Target: ABM domain-containing protein from Flavobacterium, possibly one domain of it: MAIVIKFKHSNFTETKYLEAIKKLQDAGQGNPKGRSYHVCYGNNNEVDILDVWESMEDFEAFGEILIPILNSMEVKLGVPDIQNIFGIIKGY
Starting antibody, VH and VL: VH: EVQLVESGGGLVQPGRSLRLSCAASGFTLSSYVMHWVRQAPGKGLEWVSGIFKSGNYADYADSVKGRFTISRDNAKNSLYLQMNSLRAEDTALYYCAKAEGFPLTLAYYIDYWGQGTLVTVSS VL: DIQMTQSPSSLSASVGDRVTITCRASQSIDRLLNWFQHKPGKAPKLLIYGASTLYSGVPSRFSGSGSGTDFTLTISSLQPEDFATYYCQQYDQTLRRTFGQGTKLEIK

Modelled complex:
């Protein structure tokens, strides 16, 4: 079942987001299996994440790589809000 | 039937080593985060170590860091704890524990424990 | 490390009593708290996860509440099989888990 996951981390800036993306790319996880959509939004001092995942299993596999990276940046990881997806309508 | 069976405990002198094993059956070990938890005689529960499903990341209580190493062999459905430089305060019943869910999510909890294996560190 | 302090350390109560055990974290842990029951000679048994969610098969007389730093386990009507030591456990440090020191519940 496809899921939407929203994260509200603490101490998570646009600069830290961009650094995390680079570290993920360096670990071969720039485009992880099972993540079909990724949005980082907010303002440059406090950003949030919205992800679409094909499964909880794919998200958890990615999380084992992501968590050590975010912890190294002193980001306080938030408890994710996880919901089932009823449908997706793509833009053009 | 889900089972976790610890082994390898015993009586050892301070400074020596032991390797604990935990054999899992009735489930696929690679699907779960795993932990070691101990209880010293007359004391409460103390978390010792945990390891990610892949085995590529592990963490330790400060009291054992640098002396203990957790590992897993998912092909053999087994979890291990290598305990070096043992001290009297390491005397405890050691439990192997299976966690459901994933760290930092609300539904992340230890739901099965083995019977424990006793380690006694004494001169 | 996040320290977990339970209160009281022990208590005696009669069958039918309402029992309340508290747990305080040294820093906010959101709702990332479990409650366990531990009887001599048996493996620990999960009661509550996510501070307030009852684990499958646990009697409804058990309930949990709290968020942030202060948490409560309540047994609404104590039964003879409920004498045990109860532990809270935080899980807001990824793999690390910290147990409270335990609360021994004795039946009068």
């Amino acid at each position: 079942m496809a899921i939407v996951i929203k994260f509200k981390h603490s101490n998570f800036t646009e600069t830290k987001y961009l650094e995390a993306i680079k570290k993920l790319q360096d670990a071969g996880q720039g485009n992880p299996k099972g993540r079909s959509y990724h949005v980082c939004y907010g303002n440059n001092n406090e950003v949030d994440i919205l992800d679409v995942w094909e499964s909880m299993e794919d998200f958890e596999a990615f999380g084992e790589i992501l968590i050590p990276i975010l912890n190294s940046m002193e980001v306080k990881l938030g408890v994710p809000d996880i919901q089932n997806i009823f449908g997706i309508i793509k833009g053009y | 039937e889900v089972q976790l069976v610890e082994s390898g405990g015993g009586l050892v002198q301070p400074g020596r080593s032991l390797r604990l094993s935990c054999a899992a059956s009735g489930f696929t070990l690679s699907s779960y985060v795993m932990h070691w938890v101990r209880q010293a005689p007359g004391k409460g529960l103390e978390w010792v170590s945990g390891i990610f499903k892949s085995g590529n990341y592990a963490d330790y209580a400060d009291s054992v860091k640098g002396r203990f190493t957790i590992s897993r062999d998912n092909a053999k459905n087994s979890l291990y704890l290598q305990m070096n430089s043992l001290r009297a305060e390491d005397t405890a019943l050691y439990y192997c524990a299976k966690a459901e869910g994933f760290p930092l999510t609300l539904a992340y909890y230890i739901d099965y424990w083995g019977q424990g294996t006793l380690v006694t560190v004494s001169s | 490390d996040i320290q977990m302090t339970q209160s009281p350390s022990s208590l005696s109560a009669s069958v039918g009593d309402r029992v309340t055990i508290t747990c305080r974290a040294s820093q906010s842990i959101d709702r990332l708290l479990n409650w366990f029951q531990h009887k001599p000679g048996k493996a620990p048994k999960l009661l509550i996860y996510g501070a307030s969610t009852l684990y499958s098969g646990v009697p409804s007389r058990f309930s949990g509440s709290g968020s942030g730093t202060d948490f409560t386990l309540t047994i609404s009507s104590l039964q003879p099989e409920d004498f045990a030591t109860y532990y809270c456990q935080q899980y807001d440090q990824t793999l690390r888990r910290t147990f409270g020191q335990g609360t021994k519940l004795e039946i009068k």

Every structure and every effect described here was computed by a structure prediction model, and none has been confirmed by experiment. Residues are numbered sequentially along each chain, not by an antibody scheme.

## Round 1: VH S54N + VL L32F

The first two changes fell in CDR-H2 and CDR-L1. VH S54 made two hydrogen bonds to target E64, one from its backbone and one from its side chain. VL L32 sat against target V79.

Together the changes made the antibody less likely to bind, by the model, so the parent sequence stayed as it was. N54 kept both hydrogen bonds and F32 kept V79. What disappeared was a salt bridge between VL D92 and target K76, and losing that charge pair may have outweighed some new contacts from VH L104. The pairing doesn't show which change was responsible.

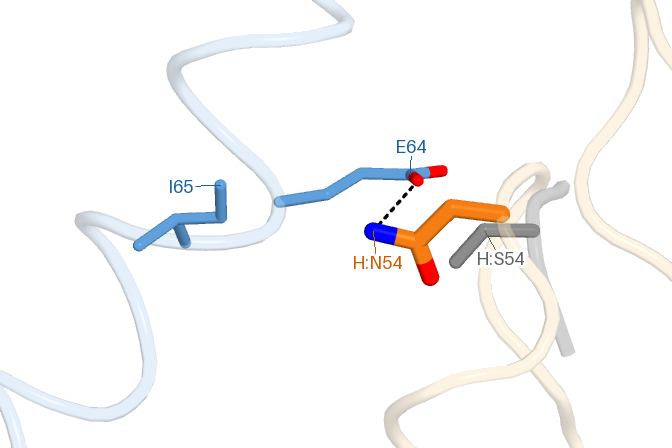
VH S54N, with the old side chain in gray, the new one in orange, and target residues E64 and I65 in blue. Here and below, any dashes link polar atoms that lie close in one sampled model; the text counts only contacts that most of the models share.

## Round 2: VH F52Y + VH F102Y + VL D92F

VH F52, in CDR-H2, lay against target E64 and P68. VH F102, in CDR-H3, covered E60, G63, E64 and I67. VL D92, in CDR-L3, held the salt bridge to K76.

This trio was predicted to be severely harmful, and the parent sequence was kept. The model could not settle on a placement for the antibody, so there were no new contacts to read. D92F removed a negative charge facing a lysine, which is one plausible cost, but the three changes can't be separated.

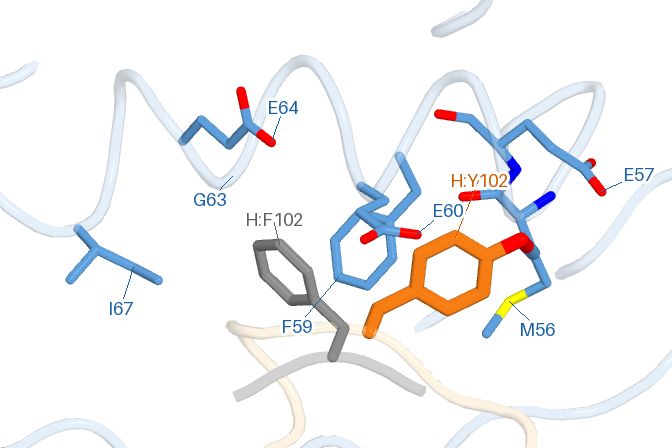
VH F102Y, with target residues M56, E57, F59, E60, G63, E64 and I67.

## Round 3: VH F52H + VH T105V

F52 was changed again, this time to histidine. Its partner, T105 in CDR-H3, rested on target P80.

By the model, this version was far less likely to bind, and neither change was carried forward. Once more no reliable placement emerged. Histidine is smaller and more polar than phenylalanine, so it may have been a poorer match for P68, though T105V could have contributed.

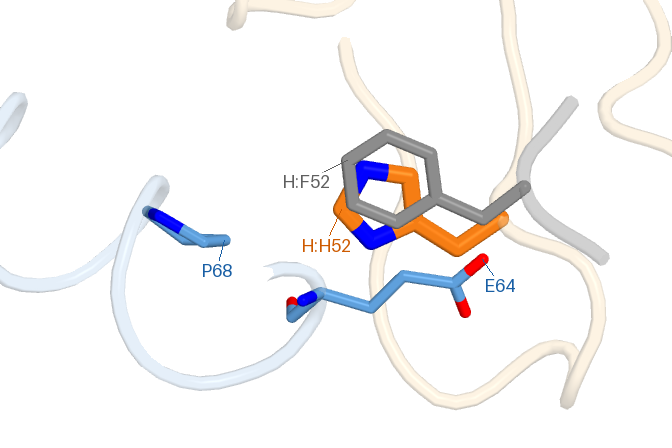
VH F52H, with target residues E64 and P68.

## Round 4: VH V33I + VH I110F + VL T53S

None of these three positions, in CDR-H1, CDR-H3 and CDR-L2, had a steady contact with the target.

The combination was predicted to be helpful, and all three changes passed into the parent sequence. I33 now grazed target E64, while F110 and S53 still touched nothing on the target. So slight a contact hardly explains the gain, and which change mattered is unknown.

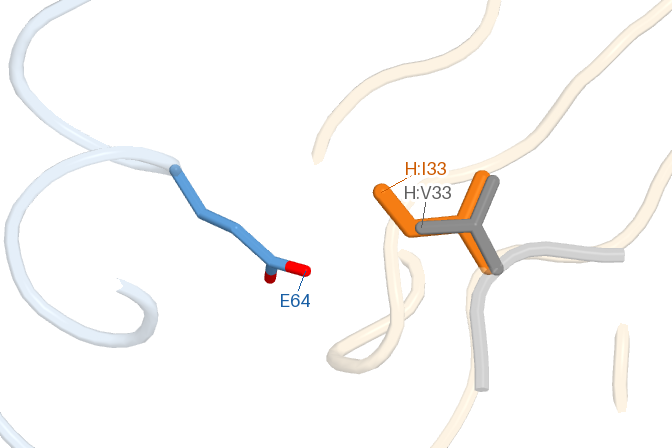
VH V33I, with target residue E64.

## Round 5: VH I33Y + VH F102Y

I33, newly arrived, only brushed E64. F102 still covered E60, G63, E64 and I67.

The pair came out far less likely to bind, by the model, and the parent sequence held. Y33 did gain a fuller contact with E64, but Y102 now met only F59 and E60. Nearby, VH K53 lost its packing against E64, and VH S54 lost its backbone hydrogen bond to the same residue. The added hydroxyl on Y102 may have suited the greasy surface at I67 poorly, though I33Y could equally have caused the disruption.

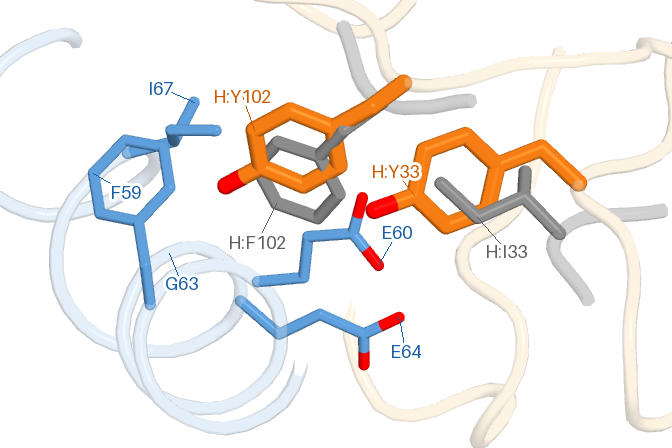
VH I33Y and F102Y, with target residues F59, E60, G63, E64 and I67.

## Round 6: VH G101R + VH L104G

Both changes were in CDR-H3. G101 lightly touched target E60, and L104 packed against L77.

This version was predicted to be harmful, and the parent sequence went on unchanged. R101 did form salt bridges with E57 and E60 and lay against M56. But the antibody shifted on the target, F102 lost E60, G63 and E64, and G104 merely skimmed I82. Glycine has no side chain to fill a greasy site, so the new charge pairs may not have paid for what was lost.

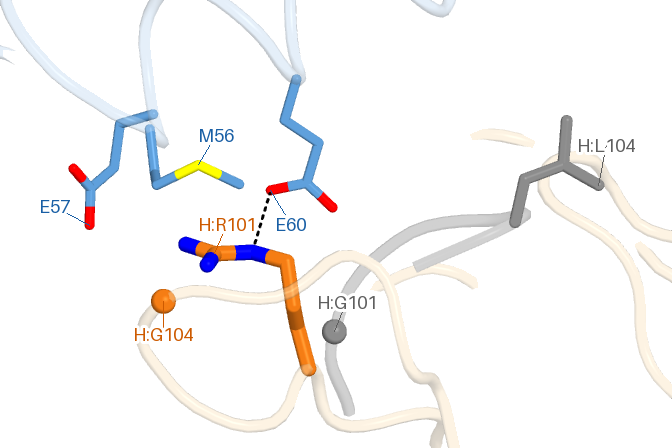
VH G101R and L104G, the old binder laid onto the new pose, with target residues M56, E57 and E60.

## Round 7: VL T94S

This was a single change in CDR-L3. T94 packed against target I67 and made a hydrogen bond to N71.

The model rated the result more likely to bind, and S94 joined the parent sequence. Oddly, S94 itself only grazed I67 and N71. VH P103 gained a contact with I67, and the smaller serine may have left room for it, but the contacts give no full account of the gain.

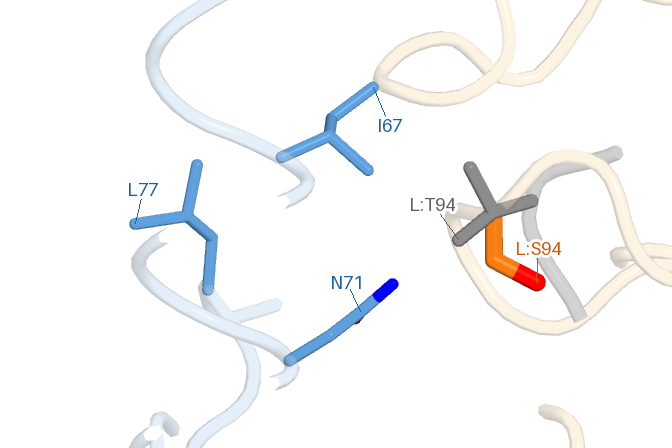
VL T94S, with target residues I67, N71 and L77.

## Round 8: VH F52L + VL D30S + VL S94V

In the updated parent sequence, F52 packed against E64, I67 and P68. D30, in CDR-L1, sat on V79, and S94 was the light-touching serine from the previous round.

The three together were predicted to be very harmful, so none was kept. The model again found no dependable placement. Leucine is greasy but lacks phenylalanine's flat ring, which may matter beside P68. The other two changes leave that unproven.

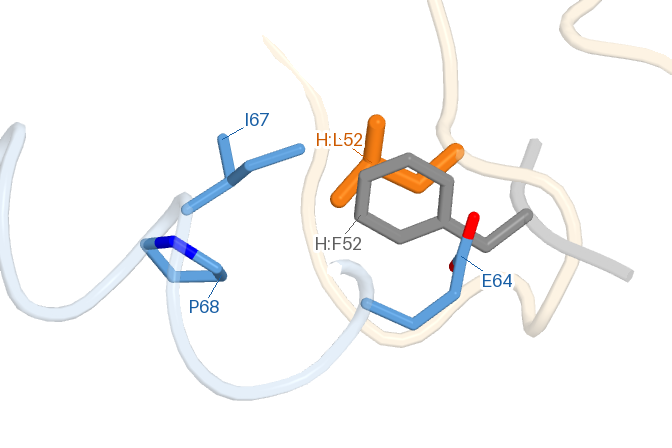
VH F52L, with target residues E64, I67 and P68.

## Round 9: VH L104Y + VL D30L + VL S94D

By now L104 was reaching F7, F59, I67 and L77. D30 rested on V79, and S94 grazed I67 and N71.

This set was far less likely to bind, by the model, and the parent sequence stood. D94 packed on I67 and bonded to N71, and L30 stayed on V79. Y104, however, kept only I67 and L77. A bulkier, more polar side chain may have fitted that greasy pocket less well, although any of the three changes could be at fault.

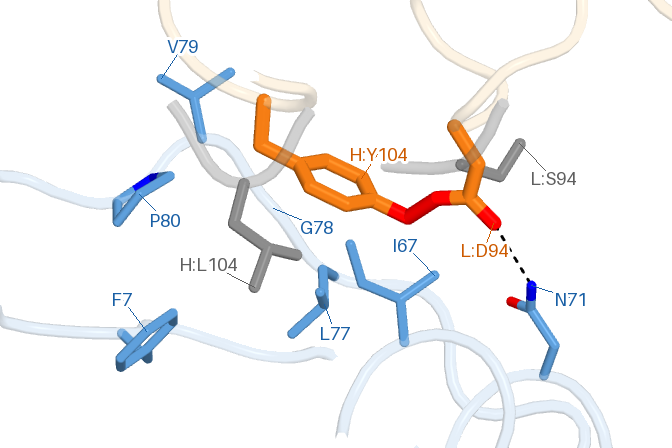
VH L104Y and VL S94D, with target residues F7, I67, N71, L77, G78, V79 and P80.

## Round 10: VH F52W + VH F102L

Here the two CDR-H2 and CDR-H3 phenylalanines changed together: F52 on E64, I67 and P68, and F102 on E60, G63, E64 and I67.

A large loss was predicted, and the parent sequence remained in place. No trustworthy placement came back. Tryptophan is larger than phenylalanine and leucine has no ring, so either swap may have spoiled the fit.

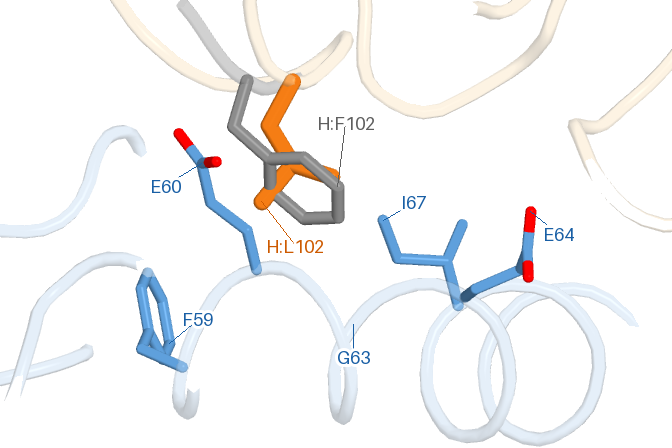
VH F102L, with target residues F59, E60, G63, E64 and I67.

## Round 11: VH Y57F + VL D30S

Y57, in CDR-H2, packed against target P68. D30 sat on V79.

The model judged this pair far less likely to bind, and both changes were dropped. F57 still packed on P68, while S30 only brushed V79. Serine's loss of size and charge may have counted, but so may the missing hydroxyl at position 57, and the contacts don't account for so large a drop.

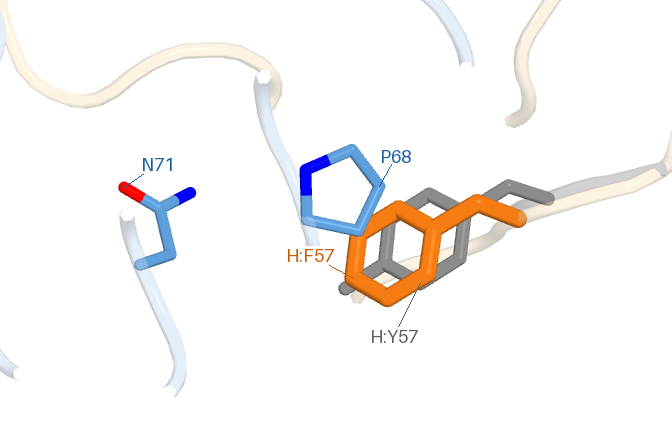
VH Y57F, with target residues P68 and N71.

## Round 12: VH Y57T

Y57 was now changed alone, with P68 as its contact.

This single change was predicted to be severely harmful, and the parent sequence was retained. T57 barely met E64. F52 lost P68, K53 lost its packing on E64, and S54 lost its backbone hydrogen bond there. Threonine is small and has no ring, so it probably could not cover P68 as tyrosine had.

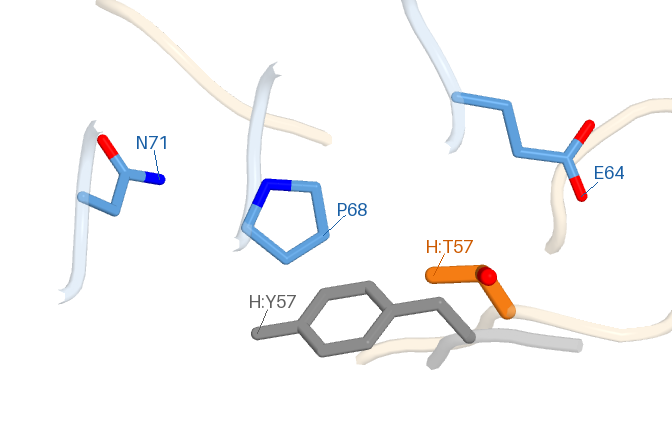
VH Y57T, with target residues E64, P68 and N71.

## Round 13: VH L104E + VL D30S

L104 touched F7, F59, I67 and L77, and D30 touched V79.

The outcome was far less likely to bind, by the model, and nothing was carried forward. The antibody shifted, E104 ended up against M56, and S30 had no steady contact. P103 moved onto M56 and E60, while F102 lost E60, G63 and E64. A charged side chain is a poor match for a greasy pocket, which may be the main reason.

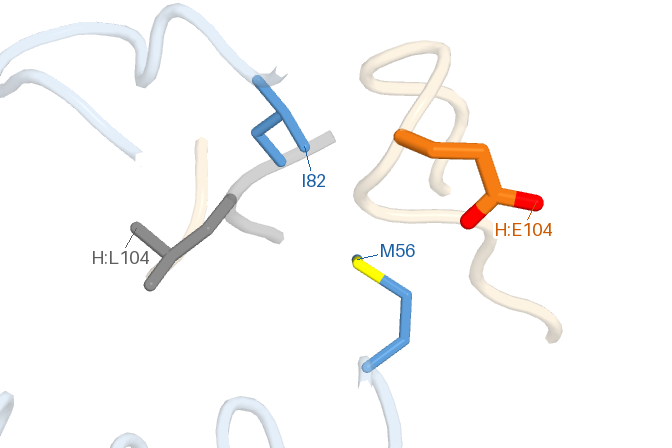
VH L104E, the old binder laid onto the new pose, with target residues M56 and I82.

## Round 14: VH F52R + VH L104I + VL Q93V

F52 lay on E64, I67 and P68, and L104 on F7, F59, I67 and L77. Q93, in CDR-L3, used its side chain to bond to the backbone of L77.

The trio was predicted to be strongly harmful, and the parent sequence was left alone. The model gave no firm placement. Valine cannot make Q93's hydrogen bond, which is one likely cost among three changes that can't be told apart.

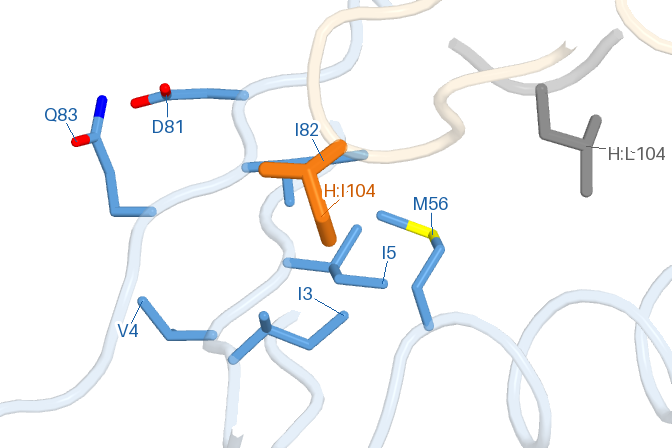
VH L104I, the variant laid onto the earlier design's pose, with target residues I3, V4, I5, M56, D81, I82 and Q83.

## Round 15: VL D30Y

D30 was changed on its own this time. It packed against V79.

The change was predicted to be harmful, though less so than many before it, and D30 stayed. Y30 also packed on V79, so the listed contacts don't explain the loss. The missing negative charge is a possible cause.

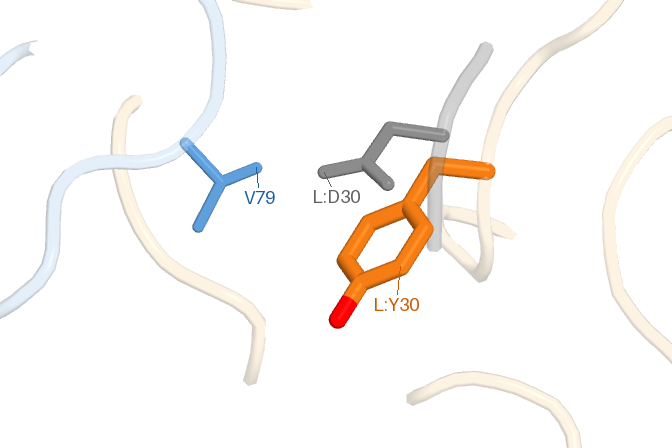
VL D30Y, with target residue V79.

## Round 16: VH M34T + VL L32Y

M34, in CDR-H1, had no steady contact with the target. Neither, in the current parent sequence, did L32.

Together the changes were predicted to be helpful, and both were adopted. Y32 packed against V79, while T34 still touched nothing. Tyrosine's larger ring may have reached V79 where leucine did not, but M34T could also have helped.

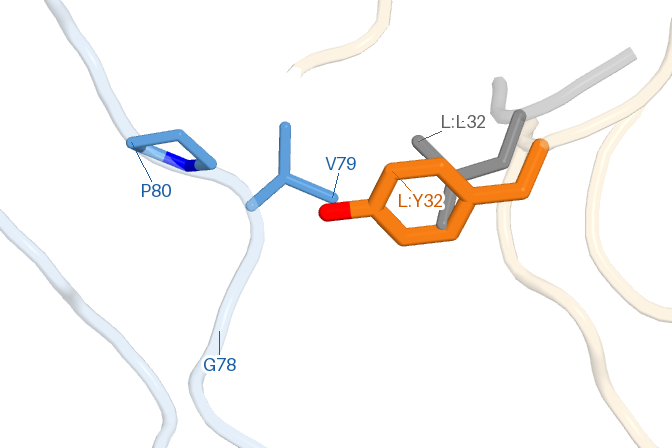
VL L32Y, with target residues G78, V79 and P80.

## The final sequence

The last parent sequence was the best overall, and by the model far more likely to bind than the start. It carries VH V33I + M34T + I110F and VL L32Y + T53S + T94S.

Final antibody, VH and VL: VH: EVQLVESGGGLVQPGRSLRLSCAASGFTLSSYITHWVRQAPGKGLEWVSGIFKSGNYADYADSVKGRFTISRDNAKNSLYLQMNSLRAEDTALYYCAKAEGFPLTLAYYFDYWGQGTLVTVSS VL: DIQMTQSPSSLSASVGDRVTITCRASQSIDRYLNWFQHKPGKAPKLLIYGASSLYSGVPSRFSGSGSGTDFTLTISSLQPEDFATYYCQQYDQSLRRTFGQGTKLEIK

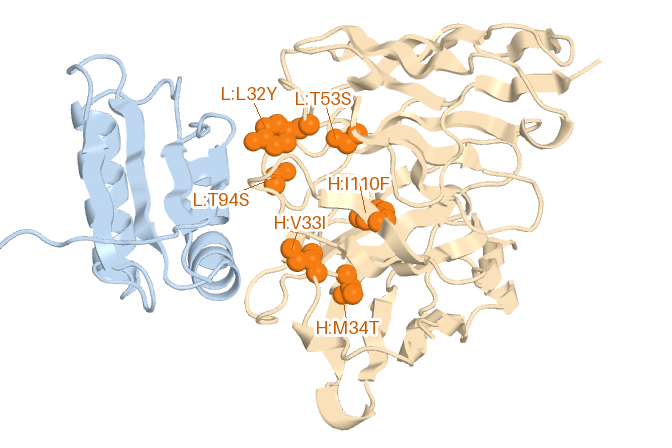
The whole final complex, target in pale blue and binder in pale orange, with the side chains that differ from the start as orange spheres.

## What this target asks of a binder

The predictions favor a greasy, ring-bearing VH face against the target's E60 to P68 stretch. F102 is best left as phenylalanine: tyrosine and leucine both fared far worse, always alongside other changes. The same holds for F52, where tyrosine, histidine, leucine, tryptophan and arginine all failed in company. Y57 has the firmest case, since threonine alone was badly harmful. Phenylalanine there also did poorly, but with a second change.

L104 seems to need to be leucine in its greasy pocket. Glycine, tyrosine, glutamate and isoleucine all lost ground, each in a combination.

Charge and hydrogen bonds matter at the edges. The predictions favor keeping K53 opposite E60, S54 on E64, D92 opposite K76, and Q93 on the backbone of L77, though K53 was never changed and the others only in combinations. D30 should stay acidic, as tyrosine alone was harmful.

At VL 94, small serine beat threonine on its own, while valine and aspartate sat in failed sets. At VL 32, tyrosine against V79 looks promising, with its credit shared with M34T. Some gains also came with changes at positions that barely met the target or missed it, so residues behind the interface deserve testing too.

Above all, avoid trading the phenylalanines, Y57 or L104 for small, polar or charged side chains, and don't expect a new salt bridge to make up for lost greasy contact.